# Shaping an antibody interface against a DUF2007 protein

The target is a DUF2007 domain-containing protein from Gammaproteobacteria, possibly a single domain of it. The site is mostly helical, and the binder is an antibody Fv.

Target sequence: MKPVYHPQNTIEAHLIRGMLAQQGIECVIQGEYLQGGLGELPMAGTLAVLVSENTFDSAREIIASYEQSLLA

Starting design: VH: EVQLQQSGPELVKPGASVKISCKASGYTFTKSLMNWVKQSHGKSLEWIGNILPGIGHTSYNQKFKGKATLTVDKSSTTAYMELRSLTSEDSAVYYCTRIEFSVAAFDYWGQGTTLTVSS VL: DIVMTQSHKFMSTSVGDRVSITCKASQDVGNDLAWYQQKPGQSPKLLIYSASNRFTGVPDRFTGSGSGTDFTFTISSVQAEDLAVYYCQQLHSVPLTFGGGTKLEIK

Predicted starting complex, target first:
């Protein structure tokens, strides 16, 4: 399992999952980690969307298109 | 300022379809999720689904799959919801509302569109 | 689906009182919880997001607290214009779900 995206919050995480699922790509949304900020404020980048190594490249193409749409 | 302006009330017969519009202004339409919410009289709010206008990706509450279809027109910054095969159970007020990712909540709401389905 | 429960459908209070409205989630939703106010004849308005953050322009008398499954919305000194239905909503997982609402009546 490899991280393909670090969503800002659970809303973005589920959006990514939905986009991947439409292309038959299963993923896991991994929650907050204990990385120096526990117990104070939610930290950006503590969420991760993970996919299998077999689907990583396909998942990255979908996510890159999404990221490009946010720049427009 | 952010504004979501919805189309006016609809009175329709069972079995028909209706298309409700939501004109957005005051923000970048393509970078926020447009959501739709149903409020039946005397009942709680139900989330129908959303669309990300920049890429057209939709997500639906399973309860409303087959009932609702969400689309956008980016050039007019307008979101649409079509409801098909209408029954009296579809009579409700329908809202468009947005999620901006930094807030992650429904921060601005349309004024609502009342749909009445009667024979 | 995550069920959001507001145990009191109605609450009566007086101007100046402190009132608290509770909301329970059927599963852990972290801090992914919002509170909305809907006055008669109006659309809902966002008051609190991420369980405890006031949205822009929301008066200080409105506060939110809690995390996980148990959440509380508090009005520290109720005003006459606070007559409304208050809804909680989880934004942790789809489908996004709302509580049944608590109508605050001013006596």
């Amino acid at each position: 399992m490899k991280p393909v995206y670090h969503p800002q919050n659970t809303i973005e995480a589920h959006l990514i999952r939905g986009m991947l699922a439409q292309q038959g790509i299963e993923c896991v949304i991994q929650g907050e980690y204990l990385q120096g900020g526990l117990g104070e404020l939610p930290m950006a980048g503590t969420l991760a969307v993970l996919v299998s190594e077999n689907t990583f490249d396909s998942a990255r193409e979908i996510i890159a298109s999404y990221e490009q749409s946010l720049l427009a | 300022e952010v504004q979501l302006q919805q189309s006016g009330p609809e009175l329709v017969k069972p079995g028909a379809s209706v298309k409700i519009s939501c004109k957005a202004s005051g923000y970048t339409f393509t970078k926020s999720l447009m959501n739709w919410v149903k409020q039946s009289h005397g009942k709680s709010l139900e989330w129908i689904g959303n669309i990300l206008p920049g890429i057209g990706h939709t997500s639906y509450n399973q309860k409303f799959k087959g009932k609702a279809t969400l689309t956008v027109d980016k050039s007019s910054t307008t979101a649409y919801m079509e409801l098909r095969s209408l029954t009296s159970e579809d009579s409700a007020v329908y809202y468009c509302t947005r999620i901006e990712f930094s807030v992650a909540a429904f921060d601005y709401w349309g004024q609502g569109t009342t749909l009445t389905v009667s024979s | 689906d995550i069920v959001m429960t507001q145990s009191h459908k109605f609450m009566s209070t007086s101007v100046g009182d402190r009132v608290s409205i509770t909301c329970k989630a059927s599963q852990d939703v972290g801090n992914d919880l919002a509170w909305y106010q809907q006055k008669p004849g109006q659309s809902p308005k966002l008051l609190i997001y991420s369980a405890s953050n006031r949205f822009t322009g929301v008066p200080d008398r409105f506060t939110g607290s809690g995390s996980g499954t148990d959440f509380t919305f508090t009005i520290s000194s109720v005003q006459a214009e606070d007559l409304a239905v208050y809804y909680c909503q989880q934004l942790h997982s789809v489908p996004l779900t709302f509580g049944g609402g608590t109508k605050l009546e001013i006596k």

All structures and outcomes here are computed, and none has been measured. Numbering runs sequentially along each chain.

The starting design covers a hydrophobic patch formed by target I11, L15, M19, Y66 and L70, and hydrogen bonds with target N9, T10 and H14. Each trial modifies the working design, meaning the best so far, and is compared with it.

## 1. Heavy-chain L33F and F101G, light-chain S93K

Heavy-chain L33 rests on target L15, while heavy-chain F101 covers target I11, E12 and L15 and hydrogen bonds through its backbone to target N9. Light-chain S93 grazes target H14. What happens when all three change?

Prediction: The modelled interface deteriorates sharply, and no reliable pose emerges. Glycine may leave a hole and loosen the loop, but the three swaps cannot be separated.

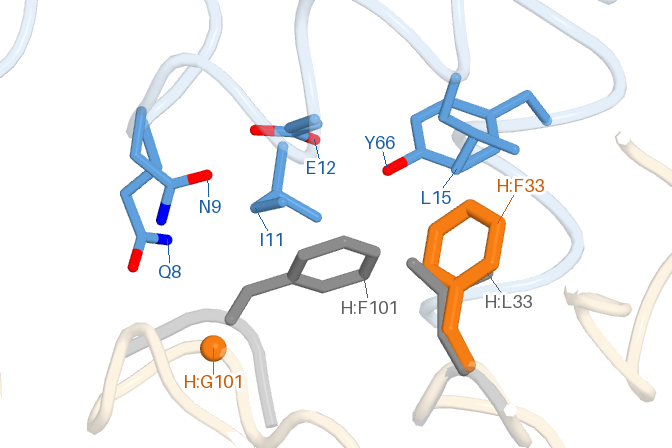
Heavy-chain F101G and L33F are overlaid on the earlier pose near target I11, E12 and L15, with old side chains gray, new ones orange and target residues blue. Only one of the repeated predictions is pictured each time, with dashes for its possible hydrogen bonds; the text counts only contacts that most of the models share.

## 2. Heavy-chain A104F, light-chain L96F

Heavy-chain A104 sits against target N9, and light-chain L96 against target I11. What do two aromatic rings do here?

Prediction: This variant is expected to be a weaker binder, and its placement is uncertain. One or both rings may be too bulky.

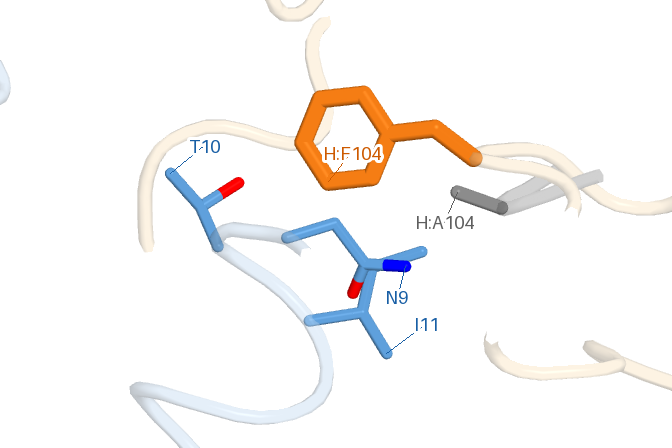
Heavy-chain A104F appears beside target N9, T10 and I11.

## 3. Heavy-chain S102P

Heavy-chain S102, in CDR-H3, only brushes target Q8. Does it matter if proline restricts the backbone here?

Prediction: Predicted affinity is about the same, so serine stays. The binder adopts a different pose, with the proline just reaching target L15. Similar outcomes can hide different geometries.

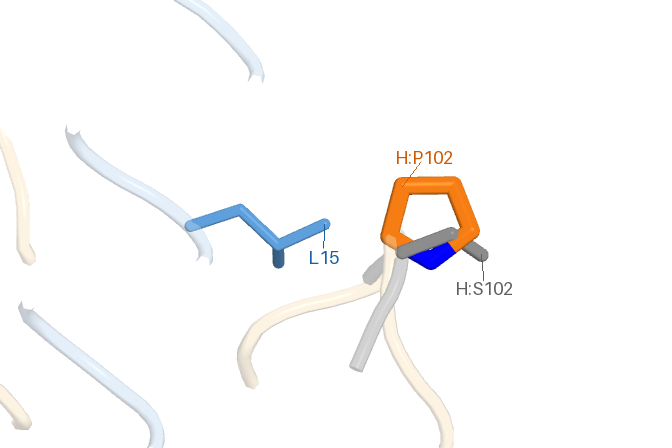
Heavy-chain S102P is shown near target L15, with the old binder overlaid on the new pose.

## 4. Heavy-chain I99L, F101S and A104I

In CDR-H3, I99 meets target I11, F101 spans target I11, E12 and L15, and A104 meets target N9. How does the loop respond to redistributing its bulk?

Prediction: The swaps are predicted to destabilize the complex, leaving no dependable pose. Lost ring packing or crowding at heavy-chain 104 could be responsible.

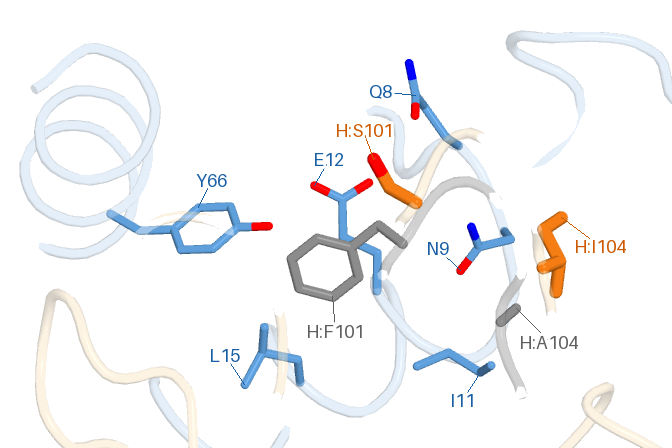
Heavy-chain F101S and A104I are drawn with target N9, I11, E12 and L15.

## 5. Heavy-chain L52N, light-chain D32S

Heavy-chain L52, in CDR-H2, leans on target Y66. Light-chain D32, in CDR-L1, touches and hydrogen bonds to target T10. What follows from making both neutral and polar?

Prediction: Predicted affinity is much lower, and the binder cannot be placed with confidence. Asparagine is plausibly a poor substitute for leucine against an aromatic ring, though the shorter reach of serine may also matter.

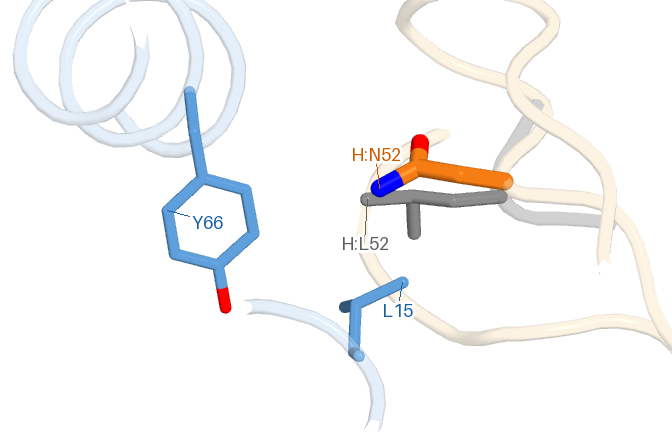
Heavy-chain L52N is overlaid on the earlier pose beside target L15 and Y66.

## 6. Heavy-chain L52V, light-chain S93N

Heavy-chain L52 contacts target Y66, and light-chain S93 skims target H14. What if the first shrinks but stays hydrophobic, while the second becomes an amide?

Prediction: The variant is level by the score and is not kept. Valine reaches target L15 as well as Y66, asparagine still skims target H14, and heavy-chain F101 picks up target Q8. However, heavy-chain I55 loses target M19, and heavy-chain H57 loses target L15 and G18. Gains and losses may cancel.

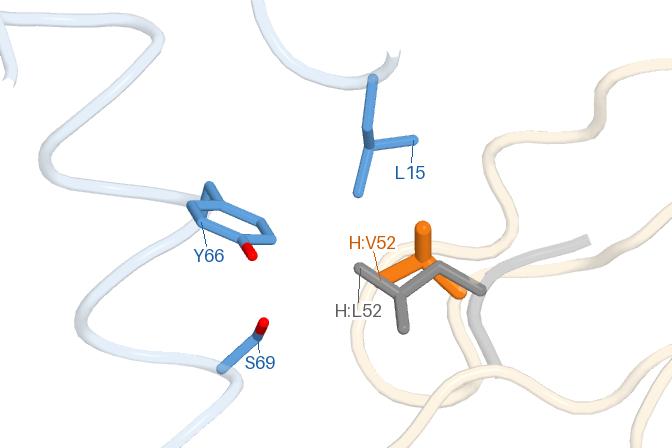
Heavy-chain L52V appears with target L15, Y66 and S69.

## 7. Heavy-chain L52V

What does valine do on its own, replacing the leucine that lies against target Y66?

Prediction: The modelled interface is about as good as before, and the working design stands. Valine again touches target L15 and Y66, with the same neighboring losses. Heavy-chain I55 gains target Y66, and heavy-chain T30 hydrogen bonds to the backbone of target S69. The swap seems merely to redistribute contacts.

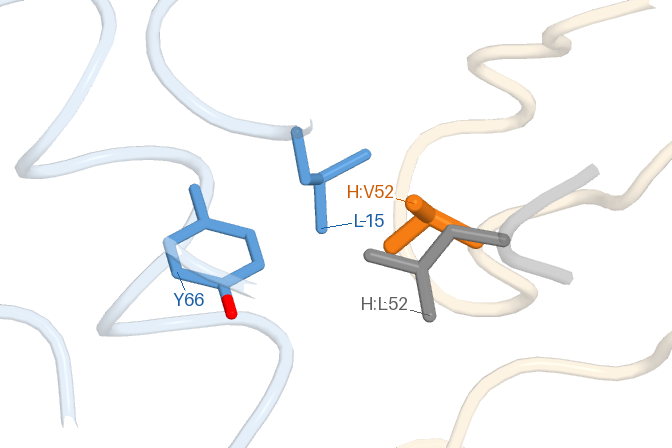
Heavy-chain L52V is shown beside target L15 and Y66.

## 8. Heavy-chain K31Y and L33K, light-chain L96I

Heavy-chain K31, in CDR-H1, lies against target L70 and hydrogen bonds to its backbone. Heavy-chain L33 touches target L15, and light-chain L96 touches target I11. What comes of moving the positive charge along CDR-H1 while reshaping the light-chain leucine?

Prediction: A far weaker binder is expected, with no trustworthy pose. Burying lysine against target L15 is a likely cost, since a charge must shed water there, but no trial isolates it.

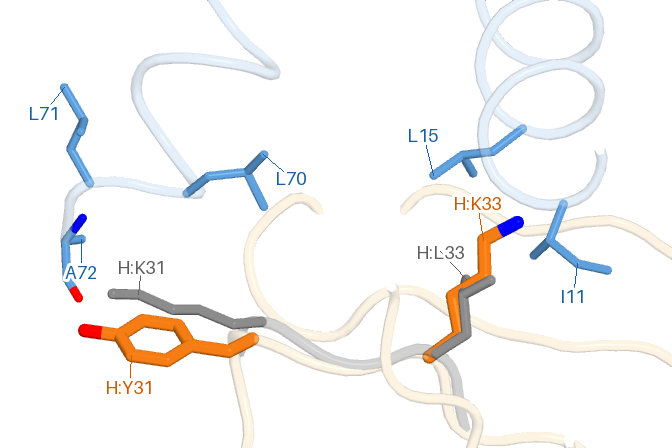
Heavy-chain K31Y and L33K are overlaid on the earlier pose near target I11, L15 and L70.

## 9. Heavy-chain L33P, light-chain S93G

Heavy-chain L33 rests on target L15, and light-chain S93 grazes target H14. What if one loop stiffens and the other loosens?

Prediction: Predicted affinity hardly moves, and neither swap is kept. The pose changes, putting proline against target Q23 and glycine faintly against target A21, so this says little about proline in the original arrangement.

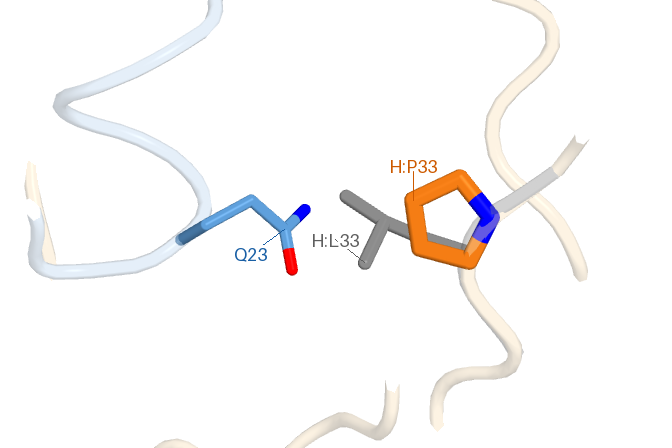
Heavy-chain L33P is drawn with target Q23, with the old binder overlaid on the new pose.

## 10. Heavy-chain G56N and F101G, light-chain S93N

Heavy-chain G56 has no lasting target contact, heavy-chain F101 covers target I11, E12 and L15, and light-chain S93 brushes target H14. How does this combination fare?

Prediction: It is inferior by the score, and its pose is unresolved. All three variants with glycine or serine at heavy-chain 101 fall behind, suggesting a need for hydrophobic bulk, although each carries other swaps.

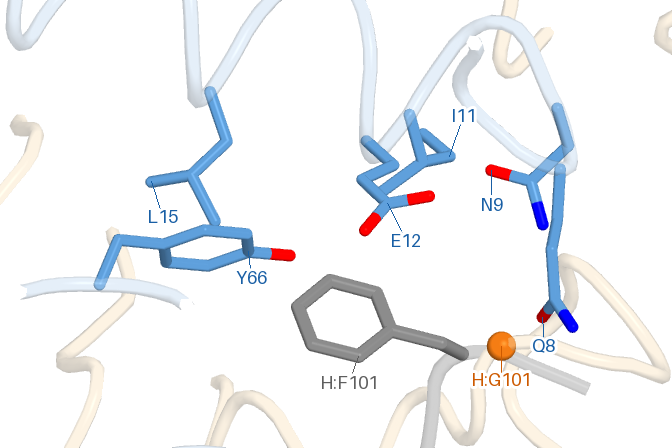
Heavy-chain F101G appears with target N9, I11, E12 and L15.

## 11. Heavy-chain L33M and T58N, light-chain L96R

Heavy-chain L33 meets target L15, heavy-chain T58 just reaches target Q22, and light-chain L96 sits on target I11. What do methionine, asparagine and a charged arginine make of these places?

Prediction: The modelled interface holds roughly steady, so the working design is unchanged. Methionine keeps target L15, asparagine still grazes target Q22, and arginine only skims target I11 and H14. Light-chain D28 and H92 gain packing with target Y33, perhaps compensating.

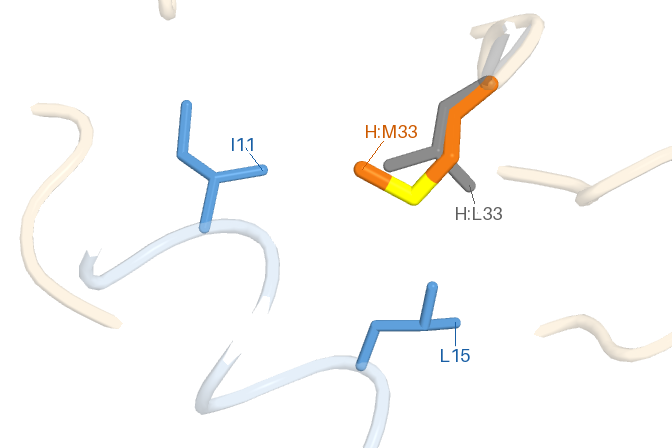
Heavy-chain L33M is shown beside target I11 and L15.

## 12. Light-chain V94L

Light-chain V94, in CDR-L3, makes only glancing contact with target H14. What difference does one more carbon make?

Prediction: Predicted affinity is much higher, and this becomes the working design. Leucine settles against target H14, probably because its longer side chain closes a gap beside the ring. The gain belongs to this single swap, and comes even though light-chain D32 loses its hydrogen bond to target T10.

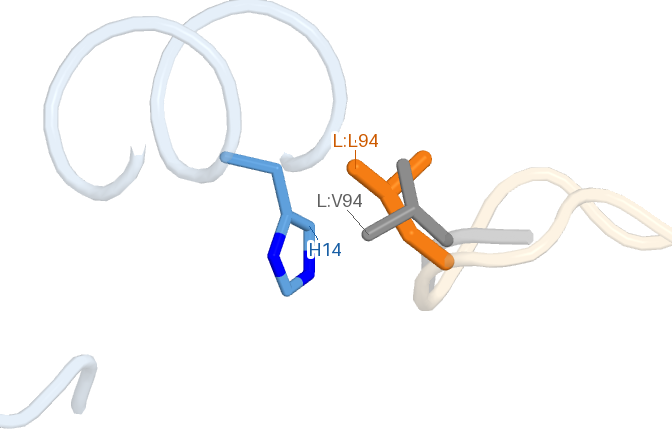
Light-chain V94L is drawn next to target H14.

## 13. Heavy-chain L52Y and F101L

Heavy-chain L52 leans on target Y66, while heavy-chain F101 covers target I11, E12 and L15. What if CDR-H2 gains a ring and CDR-H3 gives one up?

Prediction: The pair is predicted to stabilize the complex, and both swaps carry forward. Tyrosine contacts target L15 and Y66 and hydrogen bonds to target S69. Leucine keeps target E12 and the backbone hydrogen bond to target N9, but gives up I11 and L15. Heavy-chain I55 trades target M19 for Y66 and S69. A ring with a polar tip plausibly suits this mixed surface, though neither swap is tested alone.

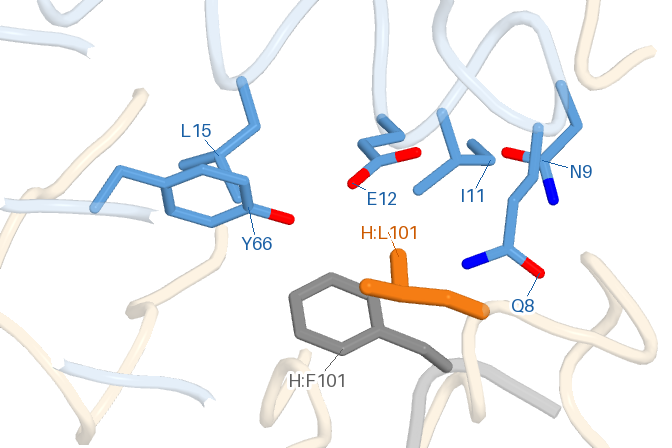
Heavy-chain F101L appears with target N9, I11, E12 and L15.

## 14. Heavy-chain K31V, light-chain D28H and L91A

Heavy-chain K31 now only brushes target L70, and light-chain D28 has no consistent target contact. Light-chain L91 touches target I11 and hydrogen bonds through its backbone to target T10. What results from replacing two charged residues and trimming the leucine?

Prediction: The modelled interface improves, and all three swaps join the working design. Valine nestles against target L70, histidine stays out of steady contact, and alanine preserves the leucine's interactions. Heavy-chain A104 gains target I11, heavy-chain I55 regains target M19, and light-chain D32 recovers its hydrogen bond to target T10. Smaller side chains may permit a closer fit, but the credit cannot be divided.

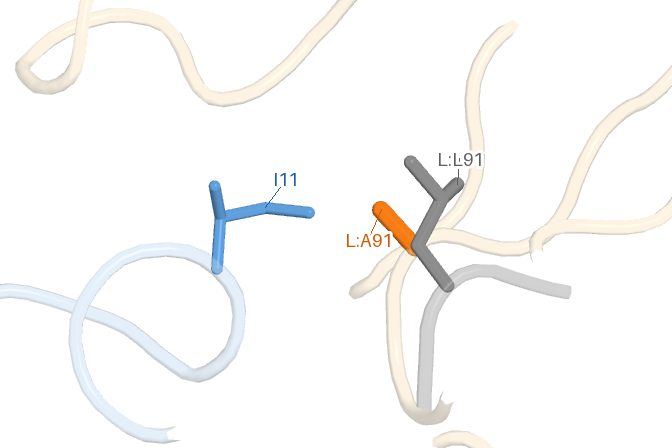
Light-chain L91A is shown beside target I11.

## 15. Heavy-chain I55L and H57F

In CDR-H2, I55 contacts target M19, Y66 and S69. Heavy-chain H57 lies over target G18, M19 and Q22, hydrogen bonding to Q22. What do different branching and a nonpolar ring bring?

Prediction: A comparable binder is expected, and the swaps are not kept. Phenylalanine adds target L15 but cannot make the hydrogen bond, while leucine loses target M19. These changes appear to offset each other.

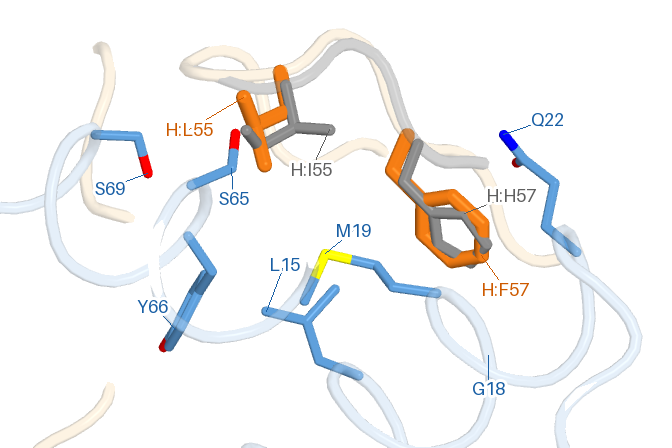
Heavy-chain I55L and H57F are drawn with target L15, M19, Q22, Y66 and S69.

## What this target wants

The best design comes from trial 14 and combines heavy-chain K31V, L52Y and F101L with light-chain D28H, L91A and V94L. It is far superior to the start by the score, and its interface is modelled with confidence.

Final design: VH: EVQLQQSGPELVKPGASVKISCKASGYTFTVSLMNWVKQSHGKSLEWIGNIYPGIGHTSYNQKFKGKATLTVDKSSTTAYMELRSLTSEDSAVYYCTRIELSVAAFDYWGQGTTLTVSS VL: DIVMTQSHKFMSTSVGDRVSITCKASQHVGNDLAWYQQKPGQSPKLLIYSASNRFTGVPDRFTGSGSGTDFTFTISSVQAEDLAVYYCQQAHSLPLTFGGGTKLEIK

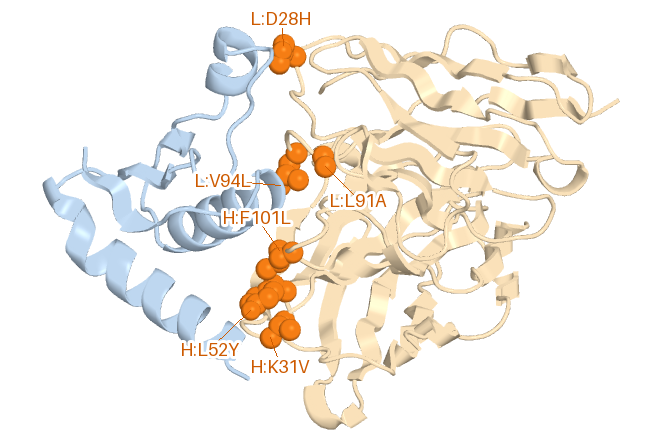
The whole final complex shows the target in pale blue and the binder in pale orange, with side chains that differ from the start as orange spheres.

The predictions most clearly favor leucine at light-chain 94, long enough to lie against target H14. Around target I11 they favor aliphatic side chains: heavy-chain I99 and A104 and light-chain A91 and L96. Heavy-chain L33 and V31 supply hydrophobic partners for target L15 and L70, respectively.

In CDR-H2, the favored arrangement mixes packing with polar ends. Heavy-chain Y52 and I55 cover target Y66, while heavy-chain Y52 and H57 hydrogen bond to target S69 and Q22, respectively. Elsewhere, the backbones of heavy-chain L101 and light-chain A91 and H92 hold target N9, T10 and H14, assisted by light-chain D32 at target T10.

The predictions disfavor combinations with glycine or serine at heavy-chain 101, bulk at heavy-chain 104, lysine at heavy-chain 33 or asparagine at heavy-chain 52. Each of those swaps comes with others, so these warnings remain inferences.